# Designing an antibody against a YdhG-like protein

The target is a YdhG-like domain-containing protein from Companilactobacillus mishanensis. Its binding site spans several strands, neighboring loops and the start of a helix, and our binder is an antibody Fv. All structures and binding effects here are model predictions, not experimental findings.

Target sequence: MNALQTYIKRFDDDKDKQLAIKMNDIISEVLPDAEVRISYDLVGYFQPKQICFFGIQSKHIGFYPTNKPIAEFADEIQSYLSGKTTLRFPKNEDKIPVDLIQRIAVYNLNN

Starting antibody: VH: EVQLEESGPELVRPGTSVKISCKASGYTSDDDAMGWVKQRPGHGFEWIGDIDPAIDRTTNNEKFRGKAILTADTSSSTAYMQLSSLTSEDSAVYFCARRNLVDYDKHYWGQGTSVTVSS VL: DIVLTQAAFSNPVTLGASASISCRSSKSLVDSNGRQELYWYLQKPGQSPQLLIYQASNRASGAPDRFSGSGSGTDFTLRISRVEAEDVGVYYCAQTLNDKPTFGGGTKLEIK

Co-folded model of the target and the binder:
Amino acid sequence: MNALQTYIKRFDDDKDKQLAIKMNDIISEVLPDAEVRISYDLVGYFQPKQICFFGIQSKHIGFYPTNKPIAEFADEIQSYLSGKTTLRFPKNEDKIPVDLIQRIAVYNLNN
Amino acid sequence: EVQLEESGPELVRPGTSVKISCKASGYTSDDDAMGWVKQRPGHGFEWIGDIDPAIDRTTNNEKFRGKAILTADTSSSTAYMQLSSLTSEDSAVYFCARRNLVDYDKHYWGQGTSVTVSS
Amino acid sequence: DIVLTQAAFSNPVTLGASASISCRSSKSLVDSNGRQELYWYLQKPGQSPQLLIYQASNRASGAPDRFSGSGSGTDFTLRISRVEAEDVGVYYCAQTLNDKPTFGGGTKLEIK
């Protein structure tokens, strides 16, 4: 059983499960060779360094891109930024910024 | 390799706070997390929490919620743990420990900080 | 929390003989990538813990080749061949599954 399948078992709500599956599909599309593992309460992507993490929270989707892309993507992430490096997305598949997430993941892989 | 130097022993009164430091030197990695562990005779080792400044995240053992606050100053390669509202139960040796989240054989421990809460 | 159980003392051994130390986990330590997140440490008196075995069976680079780890899932064994006086101390198993560590209570190596 892979990390995503293990992670989604924690949710009773099918919508939370579908958001987690969607986030993994988004990230895995551009990181097909990354190792996916559960790190504390997050889904993390490693190749071999840590690249990014996500978690489905009660009121938002948490995305943890590390400190690397913050300056590079400053204008695009400003409305999502919480704290120093955490991004918060709405729990609505249609509002997940797919292209932004994928560009951040590729940036982290290459830098 | 990495060396971890903790601050010196503390003799403190009940009800006060103490802040322990752990300074890393040598090669460092952004895949390392800094953890804190409590050791008392008869209670073994207890994980307190980890701090990973690269992802702006701390993870805490629920048993230490409200007791221990973890911070880091990346410019000085120093991690901190503050213990509050001290009681005799907080008398212990406290270790900082750094483990690489990718190279699983890279574990480093500080020398330990003895905290004694006299009543 | 994942509970790791160790006996407080090993079966006593003579110098030069083999010793075994057991660790039992309340839950499987196999992660979603098939790694067994079980670690063995030695703590000598007055010292910090020293890593001996990582991921159940891999010897750490600083550990003597007399140390080996085995087991899977919930049952793990540290074996010490040709026990030496310097091996005296307390042996801890620890798990880091999902990066939430817990420790066994420790097993003191007892020499006849």

Heavy- and light-chain residues carry the prefixes H: and L:, and unprefixed residues belong to the target. Numbering is sequential along each chain. Each variant is compared with the working design, the best so far.

## H:Asp30Asn and L:Arg35Ser

H:Asp30, in CDR-H1, makes a backbone hydrogen bond to Gln50. L:Arg35, in CDR-L1, forms a salt bridge with Glu35 but lies near the like-charged Arg37. With both replaced, predicted affinity decreases. No reliable pose emerges, so the loss of the salt bridge is only a suspected cause.

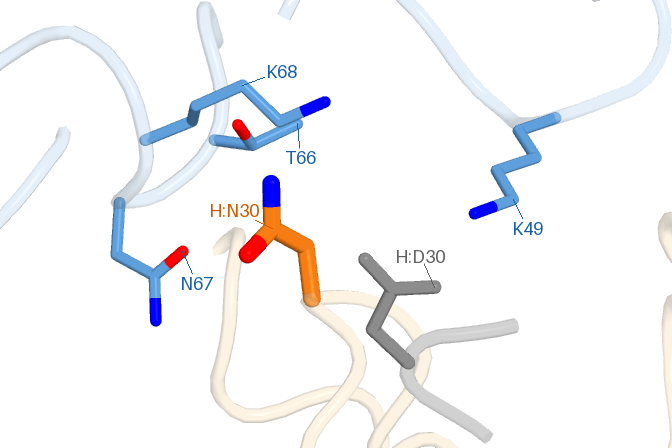
H:Asp30Asn near Lys49, Thr66, Asn67 and Lys68, with the old side chain gray, the new one orange and target residues blue. Dashes in these pictures mark polar contacts in a single prediction; only those that persist from model to model count as bonds in the text.

## H:Tyr104Met

H:Tyr104, in CDR-H3, hydrogen-bonds to Arg37. The methionine variant is expected to be a weaker binder. H:Val102 reaches Lys49, but the methionine finds no stable partner, probably because it lacks tyrosine's hydroxyl and ring.

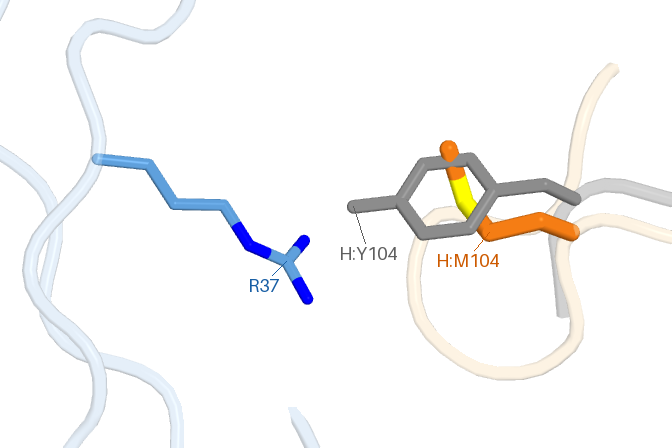
H:Tyr104Met beside Arg37.

## H:Tyr104Glu

The same Arg37 partner now becomes glutamate. Computed binding goes down. Opposite charges could pair in principle, but the model settles on no dependable pose, and tyrosine's reach and shape may matter more than charge.

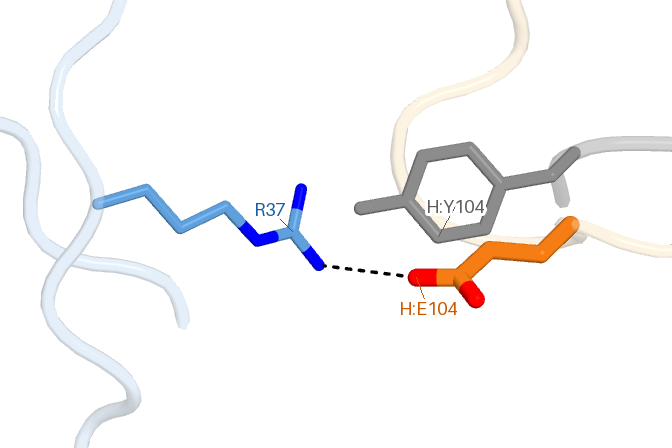
H:Tyr104Glu beside Arg37.

## H:Arg57Lys and L:Asp99Asn

H:Arg57, in CDR-H2, rests against Leu42, while L:Asp99, in CDR-L3, hydrogen-bonds to Ser39. The pair is strongly favored by the calculation and enters the working design.

Both new side chains touch Tyr40, and the asparagine keeps the Ser39 bond. L:Asn98 gives up its Ile38 contact and gains hydrogen bonds to Asp41 and the Tyr40 backbone, while H:Asp56 loses its bond to the Lys84 backbone. A closer fit around Tyr40 and Asp41 plausibly explains the gain.

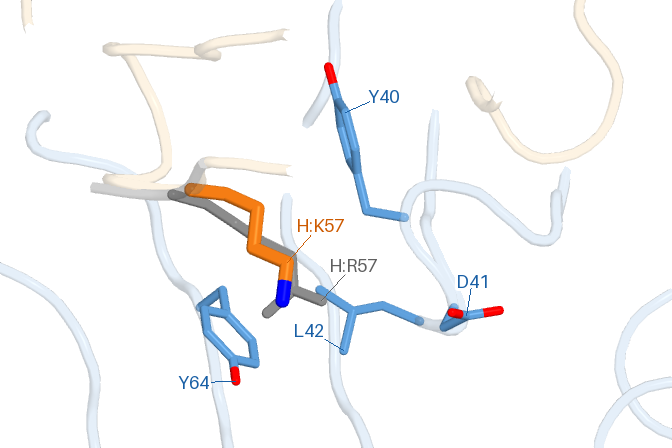
H:Arg57Lys among Tyr40, Asp41, Leu42 and Tyr64.

## H:Asp52Glu and H:Asp56Leu

In CDR-H2, H:Asp52 lies against Tyr40 and hydrogen-bonds to it and Gln50, while H:Asp56 only grazes Lys84 and Thr85. Predicted affinity decreases sharply. The complex cannot be placed with confidence, leaving the cause unclear.

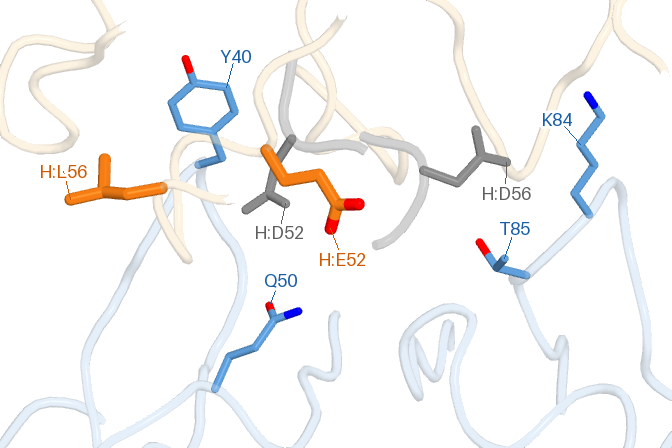
H:Asp52Glu and H:Asp56Leu with Tyr40, Gln50, Lys84 and Thr85.

## H:Asp52Leu

This time H:Asp52, the partner of Tyr40 and Gln50, changes alone. The variant is expected to be a stronger binder and becomes the working design.

Leucine keeps the Tyr40 contact, although H:Ile55 and H:Lys57 lose theirs. H:Asp50 now hydrogen-bonds to Tyr40, and H:Asp31 adds a bond to Gln50. A nonpolar side chain probably suits the aromatic ring, with neighbors taking over the polar work.

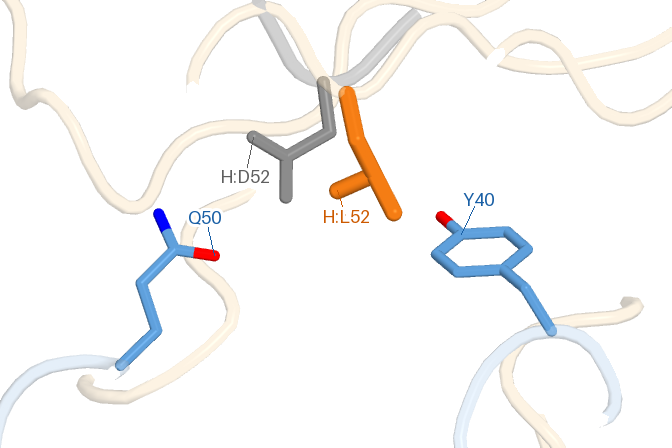
H:Asp52Leu with Tyr40 and Gln50.

## H:Asp50Pro and H:Leu52Thr

Both of these CDR-H2 residues touch Tyr40, and H:Asp50 also hydrogen-bonds to it. The combination is computed to be highly unfavorable. The replacements still meet Tyr40, but that bond disappears, along with the H:Ala54–Asn67 backbone bond. Proline may distort the backbone, or threonine may cover the ring less well.

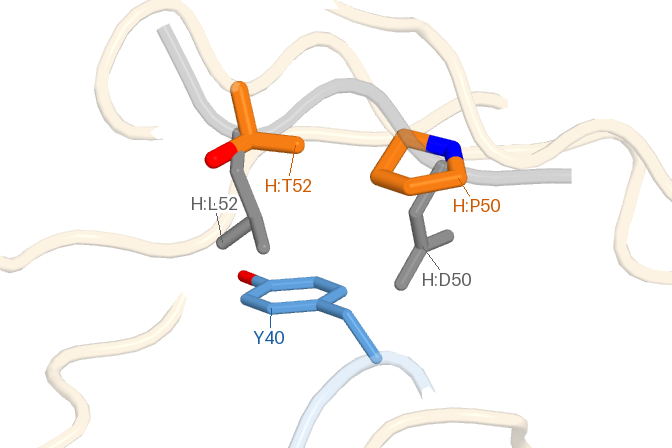
H:Asp50Pro and H:Leu52Thr around Tyr40.

## H:Asp50Ile

Here isoleucine alone replaces the aspartate bonded to Tyr40. Computed binding drops. Isoleucine touches the tyrosine but cannot hydrogen-bond, and H:Thr59 and L:Asn98 no longer pack against it. Nonpolar bulk apparently fits less well here than at H:52.

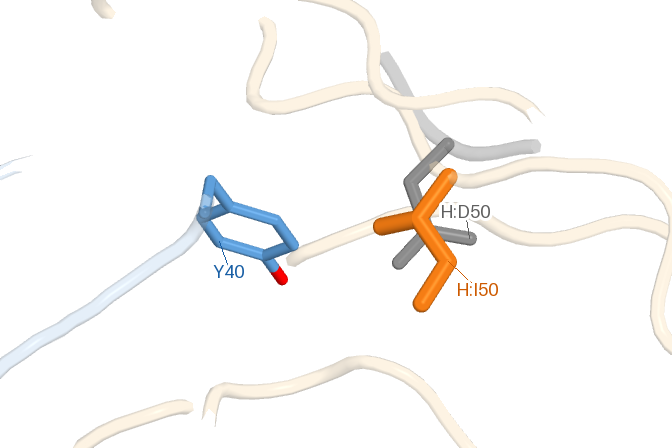
H:Asp50Ile beside Tyr40.

## H:Leu52Phe and H:Arg99Phe

H:Leu52 sits against Tyr40, and H:Arg99, in CDR-H3, hydrogen-bonds to it. Predicted affinity is essentially unchanged, so the working design stays. H:Phe52 reaches both Tyr40 and Phe53, but H:Phe99 has no lasting contact, and CDR-H1 loses contacts with Lys49 and Gln50. Gains and losses may cancel.

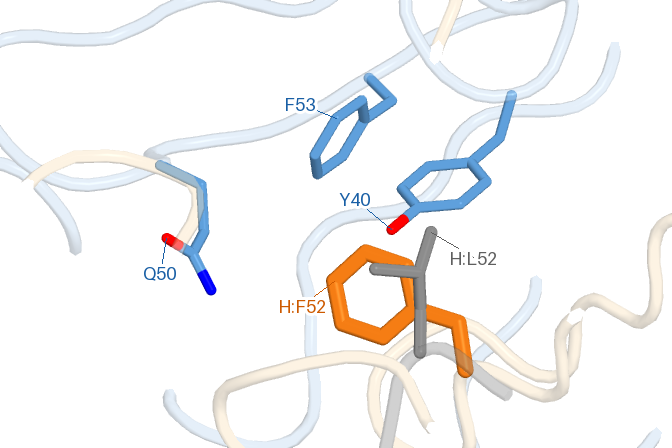
H:Leu52Phe with Tyr40, Gln50 and Phe53.

## H:Asp50Gln

Glutamine now replaces the aspartate that hydrogen-bonds to Tyr40. This variant is expected to be a much weaker binder. Although polar, glutamine touches Tyr40 without bonding, and L:Asn98 loses its backbone-to-backbone bond there. Together with the proline and isoleucine results, this suggests that aspartate's compact shape or charge matters.

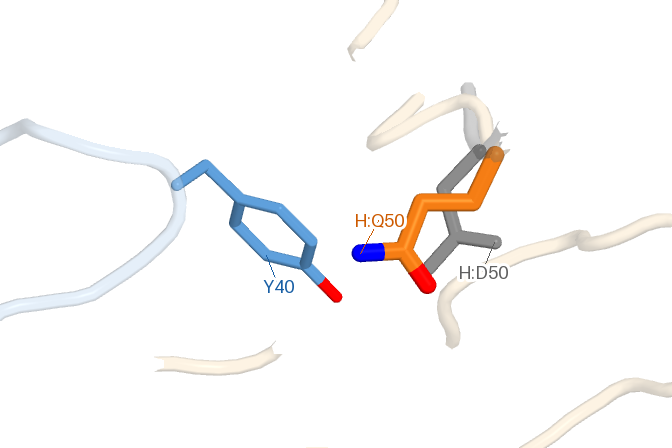
H:Asp50Gln beside Tyr40.

## H:Ile55Thr and H:Asp56Gln

H:Ile55, in CDR-H2, nestles against Phe53, Tyr64 and Thr66, and its backbone bonds to Thr85. H:Asp56 brushes Lys84 and Thr85. The pair is heavily disfavored by the calculation.

Threonine keeps only the aromatic contacts, and glutamine has no consistent partner. A smaller, polar residue may fill this patch poorly, but H:Asp56 also changed in an earlier large loss and could share the blame.

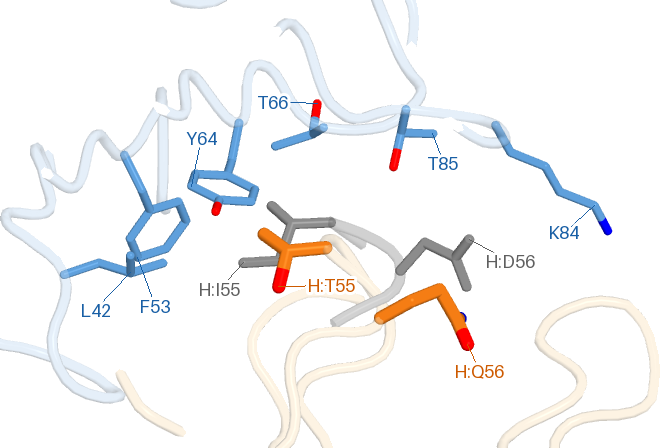
H:Ile55Thr and H:Asp56Gln with Leu42, Phe53, Tyr64, Thr66, Lys84 and Thr85.

## L:Ser32Ile and L:Lys100His

L:Ser32, in CDR-L1, touches Asn2 and Ala3. L:Lys100, in CDR-L3, meets Tyr40 and forms a salt bridge with Asp41. Computed binding goes down. Isoleucine reaches Ala3, Thr6 and Ile38, but the shorter, mostly neutral histidine loses its hold on the target. The missing salt bridge may outweigh the extra packing.

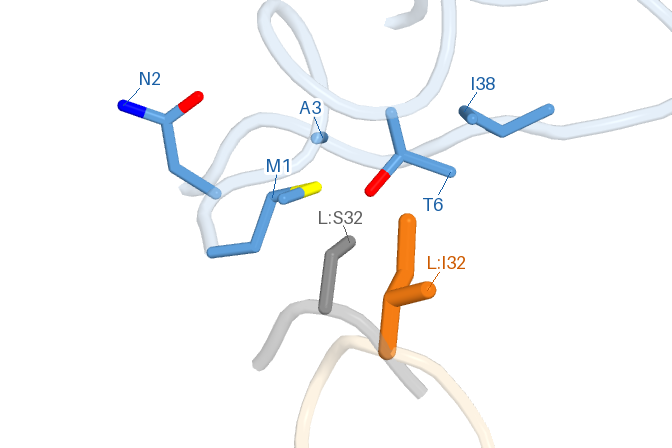
L:Ser32Ile near Met1, Asn2, Ala3, Thr6 and Ile38.

## L:Asn99Asp

This mutation restores the original aspartate where L:Asn99 bonds to Ser39 and touches Tyr40. The calculation finds little difference, and asparagine stays. Aspartate still touches Tyr40 and bonds to its backbone instead of Ser39. This hints that H:Arg57Lys drove the earlier gain, though H:52 has changed since then.

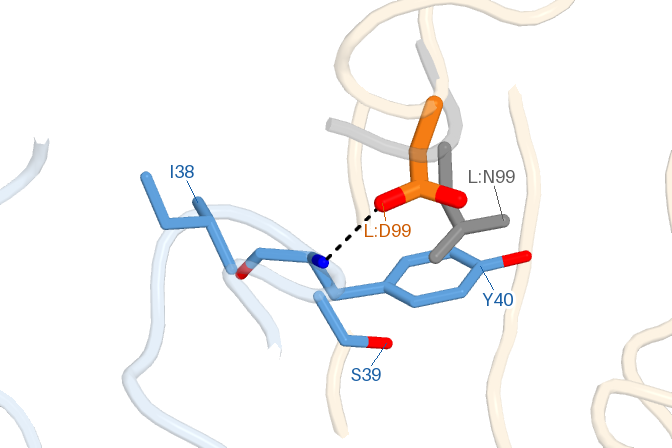
L:Asn99Asp with Ile38, Ser39 and Tyr40.

## H:His107Asp and L:Pro101Arg

Neither H:His107, in CDR-H3, nor L:Pro101, in CDR-L3, has a persistent target contact. Predicted affinity increases, and both mutations are kept.

The new residues also stay off the target. Elsewhere, H:Leu52 gains Phe53, H:Ala54 gains Thr66 and H:Lys57 regains Tyr40, while hydrogen bonds from H:Asp50 and H:Arg99 to Tyr40 and from H:Ile55 to Thr85 vanish. The effect may come indirectly through loop shape; the contacts do not settle it.

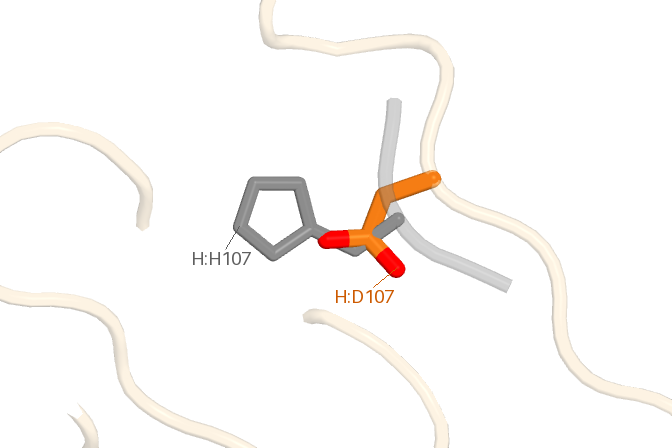
H:His107Asp, with no target residue close enough to draw.

## The resulting antibody

The best design carries H:Asp52Leu, H:Arg57Lys, H:His107Asp, L:Asp99Asn and L:Pro101Arg. It is expected to be a much stronger binder than the starting antibody, and its interface is modelled with confidence.

Final sequence: VH: EVQLEESGPELVRPGTSVKISCKASGYTSDDDAMGWVKQRPGHGFEWIGDILPAIDKTTNNEKFRGKAILTADTSSSTAYMQLSSLTSEDSAVYFCARRNLVDYDKDYWGQGTSVTVSS VL: DIVLTQAAFSNPVTLGASASISCRSSKSLVDSNGRQELYWYLQKPGQSPQLLIYQASNRASGAPDRFSGSGSGTDFTLRISRVEAEDVGVYYCAQTLNNKRTFGGGTKLEIK

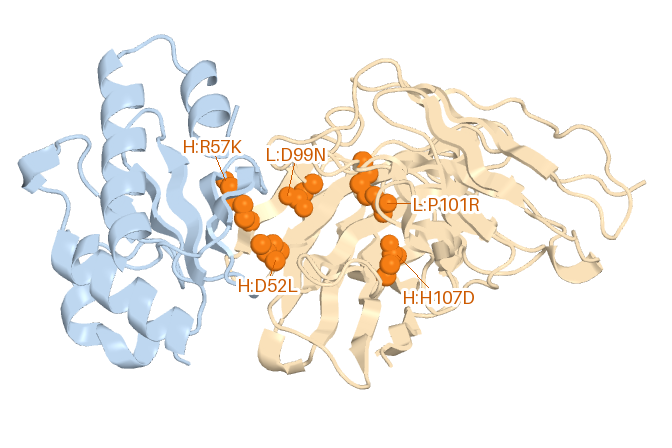
The final complex, with the target pale blue, the binder pale orange and the changed side chains as orange spheres.

## What this target wants

The predictions favor a close fit around Tyr40, with nonpolar leucine at H:52, lysine at H:57 and aspartate at H:50, even though that aspartate's hydrogen bond does not persist. Next door, L:Asn98 hydrogen-bonds to Asp41 and L:Lys100 supplies a matching positive charge, while L:99 accepts asparagine or aspartate.

Farther out, they favor tyrosine at H:104 for Arg37. Evidence from paired mutations also supports keeping hydrophobic H:Ile55 against Phe53 and Tyr64, and positive L:Arg35 opposite Glu35. The CDR-L3 and CDR-H3 pair L:Arg101 and H:Asp107 is favored despite making no direct contact.

The calculations argue against isoleucine or glutamine at H:50 and methionine or glutamate at H:104. They also counsel caution about proline at H:50, replacing H:Asp56 or giving up either salt bridge, though those changes were never tested alone.